# Designing a minibinder against ribosomal RNA large subunit methyltransferase H

This site on ribosomal RNA large subunit methyltransferase H, from Bacillota, posed a problem of mixed chemistry. Aromatic and aliphatic side chains lay among charged ones, across helices and an adjoining loop, so a binder had to cover greasy surface without stranding polar groups. Nothing was measured experimentally: all structures and binding effects are computational predictions.

Target sequence: MIRIVCVGNLKEKYLKEAANEYIKRISKFSKIEIIEVKEASHLPKDLALKEEAKEIVKYCKGYVIQLAILGKMLDSIQLSQKIEEIQSSGTSDITFIIGSSYGLSENIFHHFSLSLSKMTFPHQLTRILLLEQIYRAFSILNHTQYHK

Starting binder, 78 residues: QEDDEEEIEEFLRELEEEFREAAKEIEPAELKEEFEKLMNFFENLAKLGVPAFTKEVLERLKKMFEEILEEFEKRENQ

A model of the two together, with the target as the first chain:
């Protein structure tokens, strides 16, 4: 099962449509669940991150991967191998964590840090990019024609 | 339809602002690499069939990335 725990909601219709299409495509290979945690934007940064972390931790299951700029960049084959390795080891659940525009609390437990970009992405695009990368990884594992 | 067009125009304006700020964080050579990845990502969204990501929108994104990159390369050479 793939779980994505993300801070905030998608505000734009076209981003929601993109996310839903990737979720639909991923669902052919694996159960997928999106959990949106409220952004604590009314609080100062450090307090907001702490409040968001409390909610994030409630939904983390199995192998936990956080998204971070300073995480490790993987190409599509490496990400597919990472997913296969985790699920073959008896851990069926993989949780990806996407923070707010402020980032993530340092106190959130994770097994791996993944980087999608060398620069800060607009927050709402990060979720869509992650979904595309997950779909591509499953396409590689199942020998379909998506990755080129 | 009218709402979709307004959302895309606002989206493109917000993207430009955010990418101009993000571009200050990295070197122009790395910025070029990231914009190439982003352009591929948006092209994949268009292939996904999301109606808002038309050929026109992709061309505007490409022009936006080229303009930002050119501007920042000029600053580096000065």

Each step applied binder mutations to the current lead, initially this starting sequence, and was compared with that lead.

## The two main helices and their flanking loops

Step 1, E7M/E34F, ranked worse. In the binder's first helix, Met7 replaced a glutamate close to the target's like-charged Glu12 and packed on target Tyr14. In the second helix, Phe34 reached target Phe121 but gave up the hydrogen bond to Ser117 and the contact with Lys118, which may have outweighed the new packing.

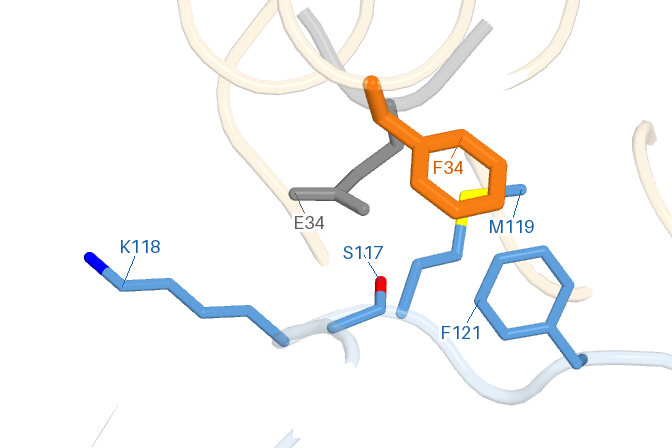
Binder mutation E34F beside Ser117, Lys118, Met119 and Phe121, with the old side chain gray, the new one orange and target residues blue. In every panel, a dashed line is a polar contact in that particular model; the text follows the consensus of the predictions, so the two can differ.

Step 2, E18Q/L48A, scored level with the lead and was not kept. Binder Gln18 rested on target Pro122 as glutamate had. Ala48 lost leucine's packing on target Glu21 and Arg25 but still touched Tyr22, and a backbone hydrogen bond to Arg25 appeared.

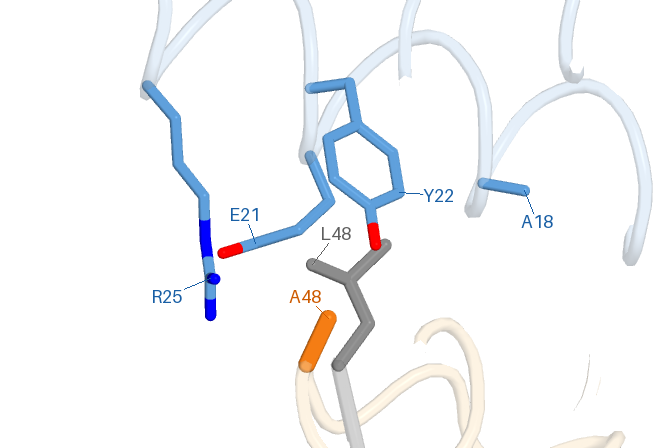
L48A near target Ala18, Glu21, Tyr22 and Arg25.

I8R/A52V/F53P, in step 3, was a predicted loss. All these binder positions had packed on target Tyr14. Pro53 still did, but Val52 only grazed the ring, and Arg8 left it for a faint contact with target Glu12. Thinner nonpolar cover for the tyrosine is a plausible cause.

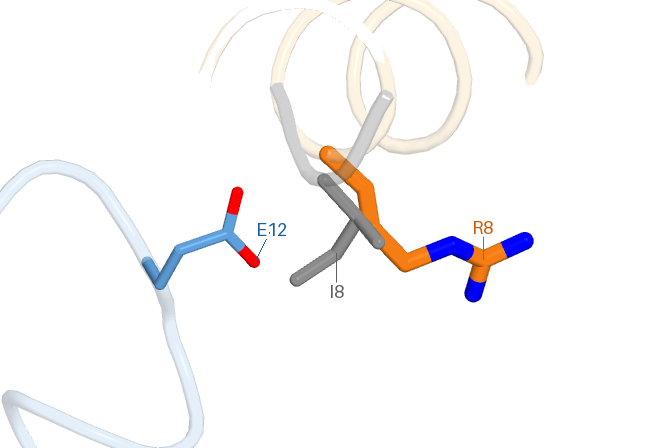
I8R near target Glu12, with the old binder laid onto the new pose.

Step 4, F41W/N44V/L45M, left the ranking about the same. Binder Trp41 exchanged target Ile128 for Phe121, Glu132 and Gln133, keeping Leu129 and hydrogen bonding to Glu132. Met45 added target Ile128 to its Tyr22 contact, and Val44 met target Tyr146. Contacts faded elsewhere, including binder Phe11 on target Leu125, and the lead stayed.

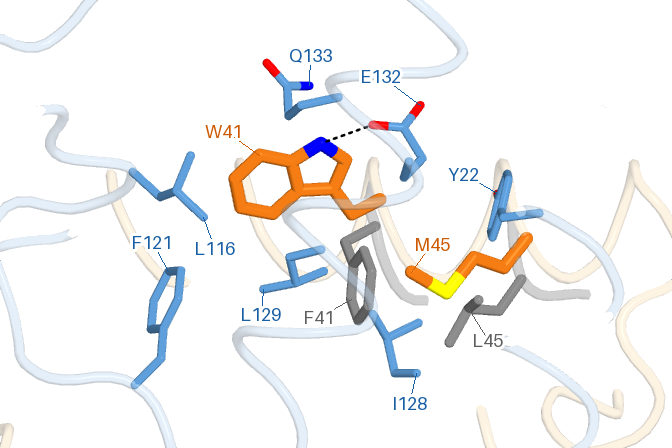
F41W/L45M among target Tyr22, Phe121, Ile128, Leu129 and Glu132.

Step 5, E25K/F42Y/N44S/L45Y, scored far below the lead. Binder Lys25 lost the hydrogen bond to target Thr120, while Ser44 made one to target Arg136. Tyr45 left target Tyr22 for Ala18 and the Tyr14 backbone. Binder Tyr42 stayed on target Leu125, but binder Phe11 and Leu15 lost it, suggesting that the added hydroxyls or bulk disturbed this nonpolar cluster.

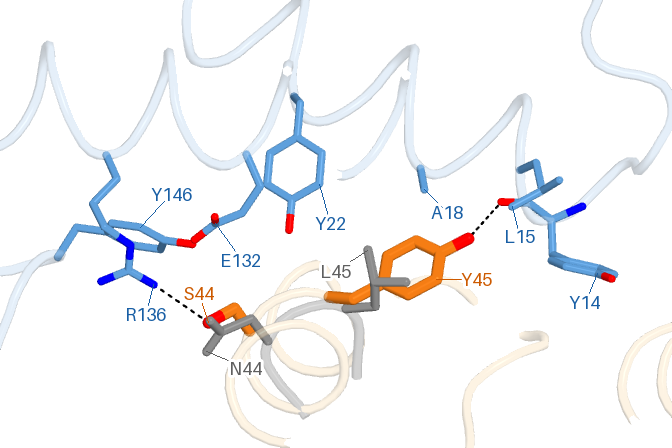
L45Y/N44S with target Tyr14, Ala18, Tyr22 and Arg136.

F19N/F42L, in step 6, was expected to be a much weaker binder. Its Asn19 kept target Met119 but lost Pro122, and its Leu42 no longer reached target Leu125. A polar amide and a shorter side chain probably filled this hydrophobic region poorly, though their effects could not be separated.

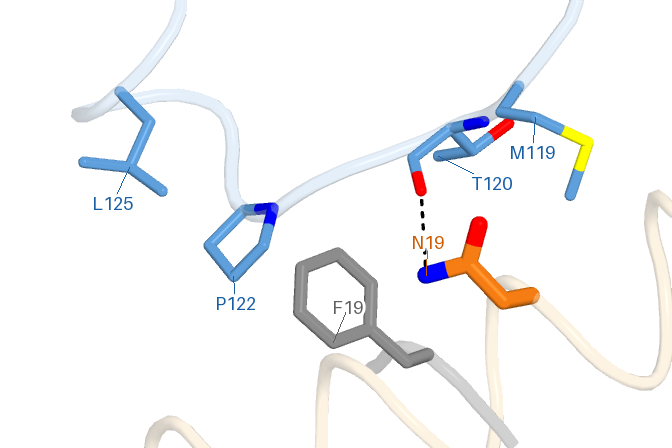
F19N with target Met119, Thr120, Pro122 and Leu125.

Step 7, E7S/E25L/E34S/V50M, ranked worse. Binder Ser7 hydrogen bonded to target Glu12, but Leu25 could not bond to target Thr120, and Met50, in the loop after the second helix, lost target Tyr14. Ser34 preserved the bond to target Ser117 without glutamate's packing on Lys118, and binder Glu33 lost its salt bridge to that lysine. Keeping the Ser117 bond was not enough in this combination.

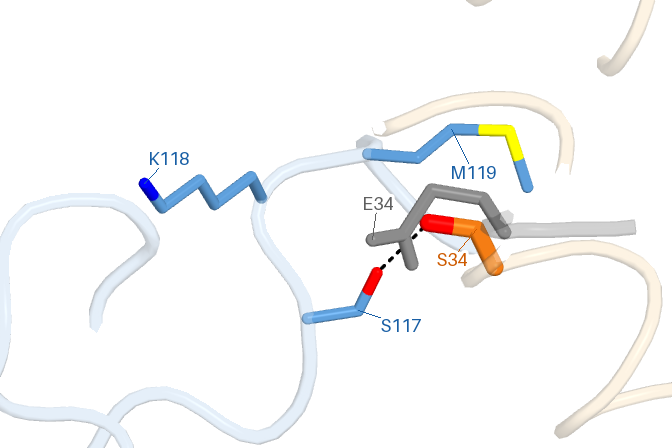
E34S beside target Ser117, Lys118 and Met119.

The I26W/F41V/V50M set of step 8 was predicted to be harmful. Binder Trp26 added target Lys118 to its Met119 contact, but the small Val41 lost target Ile128 while picking up Glu132. Met50 moved off target Tyr14, Glu17 and Ala18 onto Glu21. Poorer coverage of the target's helices may explain the result.

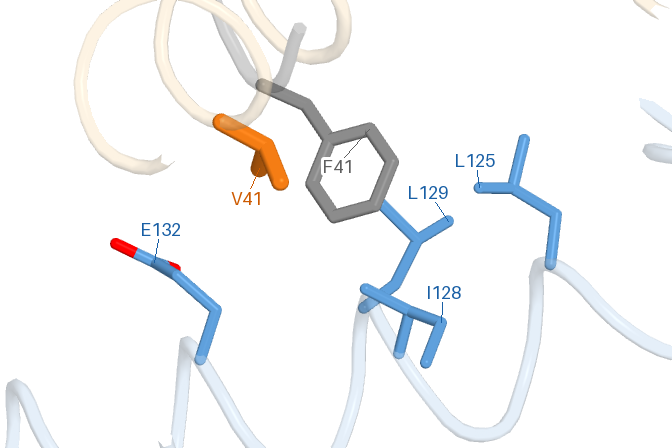
F41V facing target Leu125, Ile128, Leu129 and Glu132.

## The target loop from Ser117 to Pro122

Step 9, E18H/A22S, ranked better and became the current lead. Binder Glu18 had packed only on target Pro122, whereas His18 lay along Thr120, Phe121 and Pro122, hydrogen bonding to Thr120 and the Phe121 backbone. Binder Ser22 kept alanine's contact with target Met119 and added bonds to the side chain and backbone of Thr120. Both seemed suited to a loop with exposed polar groups, although neither was tested alone.

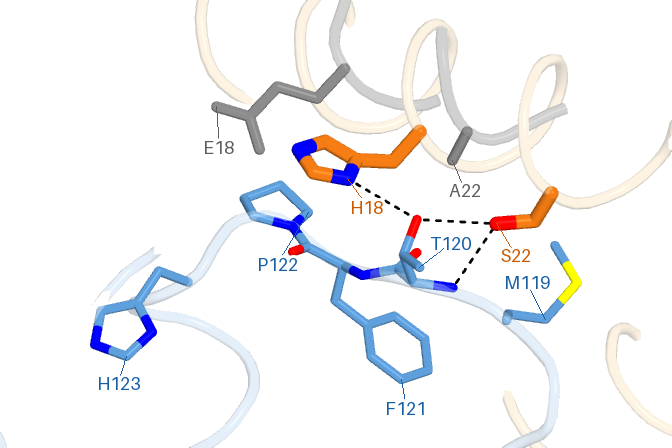
E18H/A22S along target Met119, Thr120, Phe121 and Pro122.

Step 10, E14H/L31V/E34P, scored below the new lead. Binder His14 made no lasting contact, where glutamate had brushed target Pro122, and the shorter Val31 lost target Met119. Pro34 still touched that methionine but lost the bond to target Ser117. Proline may also have strained the binder's second helix.

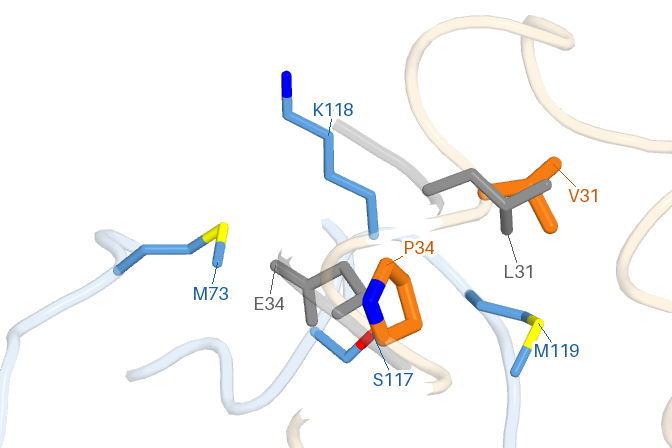
E34P/L31V near target Met73, Ser117, Lys118 and Met119.

Step 11 brought I8M/F19L/P51K, a predicted gain that was carried forward. The contacts did not explain it. Binder Met8 still packed on target Tyr14, Leu19 retained target Met119 and Phe121, and Lys51 skimmed target Glu17 as proline had. The design even advanced while binder His18 and Ser22 lost their bonds to the target's Thr120 side chain. Compared with Asn19 in step 6, Leu19 suggested that nonpolar character mattered more here than a ring.

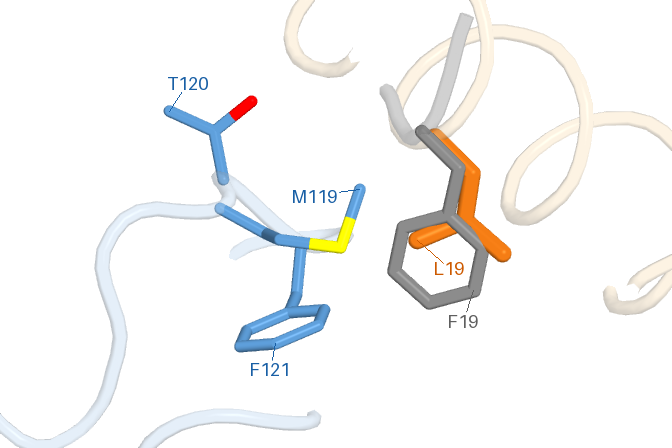
F19L against target Met119, Thr120 and Phe121.

I26L/K74A, in step 12, was predicted to be harmless but was not adopted. Binder Leu26, in the loop after the first helix, covered target Lys118 and Met119 just as isoleucine had. Position 74, in the binder's third helix, had no stable contact before or after.

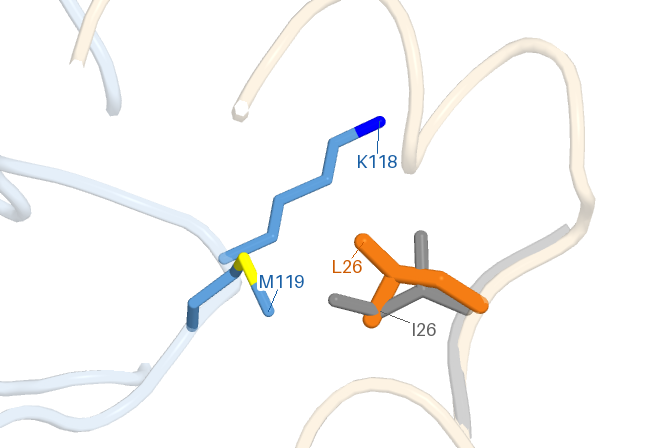
I26L beside target Lys118 and Met119.

## The face around target Tyr14 and the binder's outer surface

Step 13, E14L/L15V/K37I/V50F, ranked far worse. Binder Phe50 gained target Glu21 but lost Tyr14, perhaps being too bulky for valine's place. Val15 held target Pro122 while Leu14 largely withdrew from it, and Ile37 lost a marginal contact with target Met73. The salt bridge from binder Asp4 to target Lys13 also disappeared. No single change clearly accounted for so large a drop.

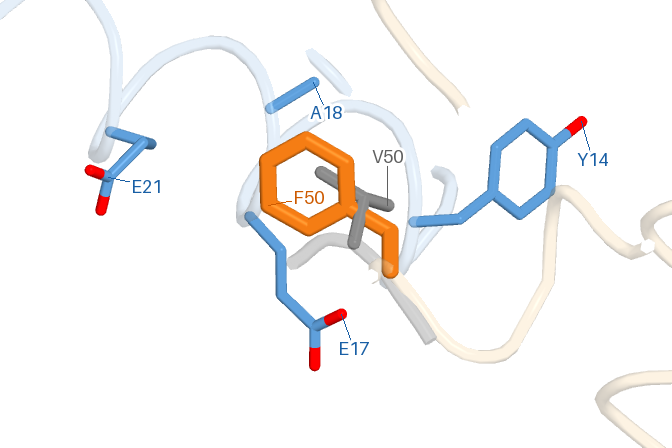
V50F with target Tyr14, Glu17, Ala18 and Glu21.

Step 14, E5K/R13A/E27T, made no real difference to the ranking and was set aside. None of these binder positions engaged the target consistently with either side chain, which probably explains their tolerance of altered charge.

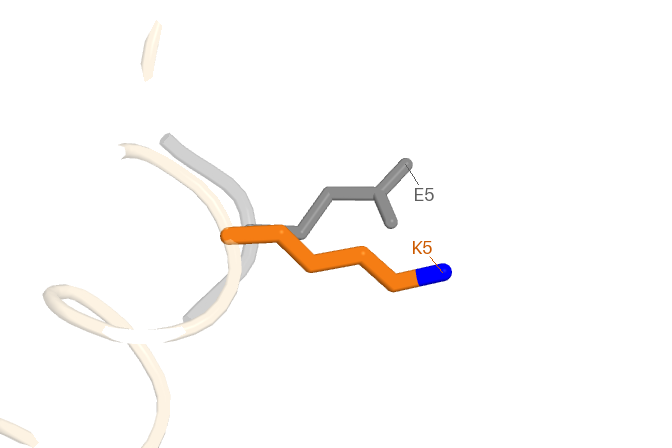
E5K, with no target residue close enough to be drawn.

H18Y/N40D/L48W/V50K, in step 15, scored about even with the lead, which remained in place. Binder Tyr18 matched histidine's packing, and Asp40 turned a hydrogen bond with target Arg136 into a salt bridge, though near the like-charged Glu132. Trp48 spread onto target Glu21, Tyr135 and Tyr146. Lys50 paired with target Glu21 but left Tyr14 and Ala18, so gains and losses may have cancelled.

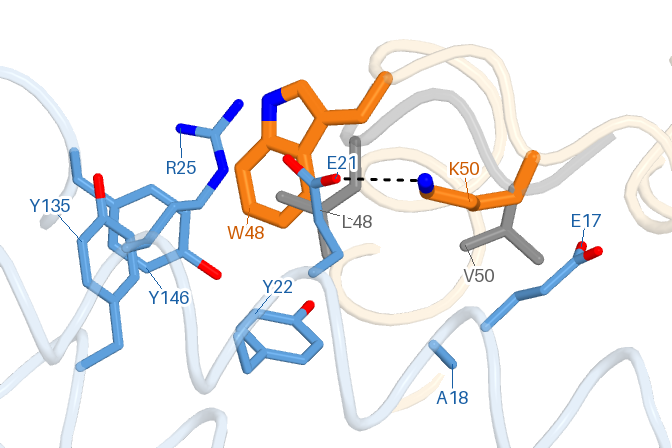
L48W/V50K among target Glu17, Glu21, Tyr22, Arg25, Tyr135 and Tyr146.

Step 16, E10A/I26L/N44G/V50I, was expected to be a stronger binder and took over as lead. Its Ile50 kept valine's contacts with target Tyr14, Glu17 and Ala18, and the extra carbon may have improved the fit. Gly44 removed a side chain that had only loosely approached target Tyr22, Glu132 and Arg136. Leu26 kept target Lys118 but lost Met119, and position 10 stayed out of contact. Which mutation helped remained unresolved.

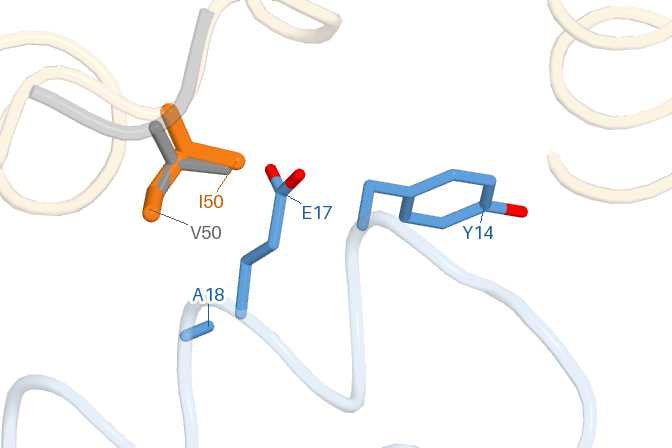
V50I against target Tyr14, Glu17 and Ala18.

Step 17, M64E/E71D, ranked about the same and was not retained. Both positions lay in the binder's third helix and made no sustained target contact in either form.

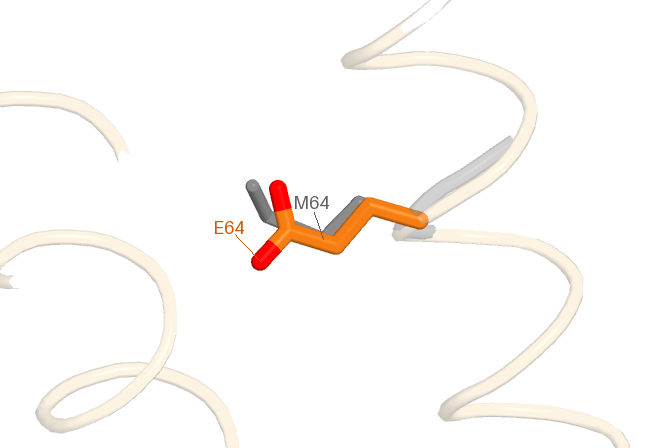
M64E, with no target residue near enough to be shown.

## The whole interface

The best design came from step 16 and combined E18H/A22S, I8M/F19L/P51K and E10A/I26L/N44G/V50I. It ranked far better than the start, with a confidently predicted interface.

Final sequence: QEDDEEEMEAFLRELEEHLRESAKELEPAELKEEFEKLMNFFEGLAKLGIKAFTKEVLERLKKMFEEILEEFEKRENQ

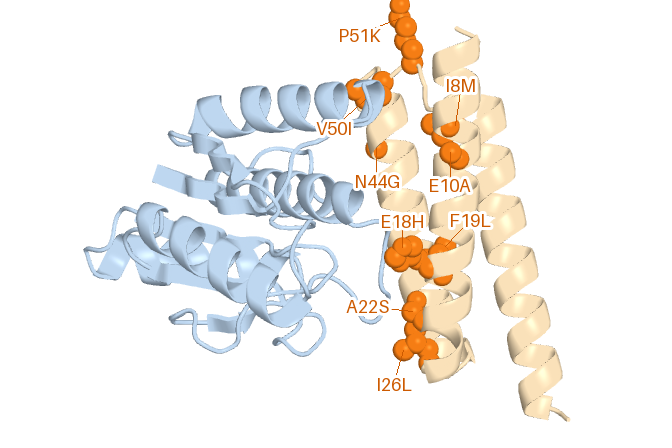
The final complex, with the target pale blue, the binder pale orange and side chains that differ from the start as orange spheres.

The predictions favored continuous nonpolar cover over the target's helices. Binder Met8, Phe11, Ile50, Ala52 and Phe53 surrounded target Tyr14, while Phe11, Phe41 and Phe42 covered target Leu125 and Leu45 met target Tyr22. Binder position 50 did best with a compact branched side chain, and position 41 with a large aromatic one. Position 48 accepted both small and large replacements.

Along the target loop, the predictions favored hydrophobic residues at binder positions 15, 19, 31, 35 and 38, covering target Met119, Phe121 and Pro122. Around them sat a ring at binder position 18, a small hydrogen-bonding serine at 22, and glutamates at 30 and 34 that engaged target Lys118 and Ser117, respectively.

Changes to avoid, all inferred from combined mutations, were replacing binder Glu34 or Phe42, shrinking Phe41, putting polar side chains at position 8 or 19, and placing methionine or phenylalanine at 50.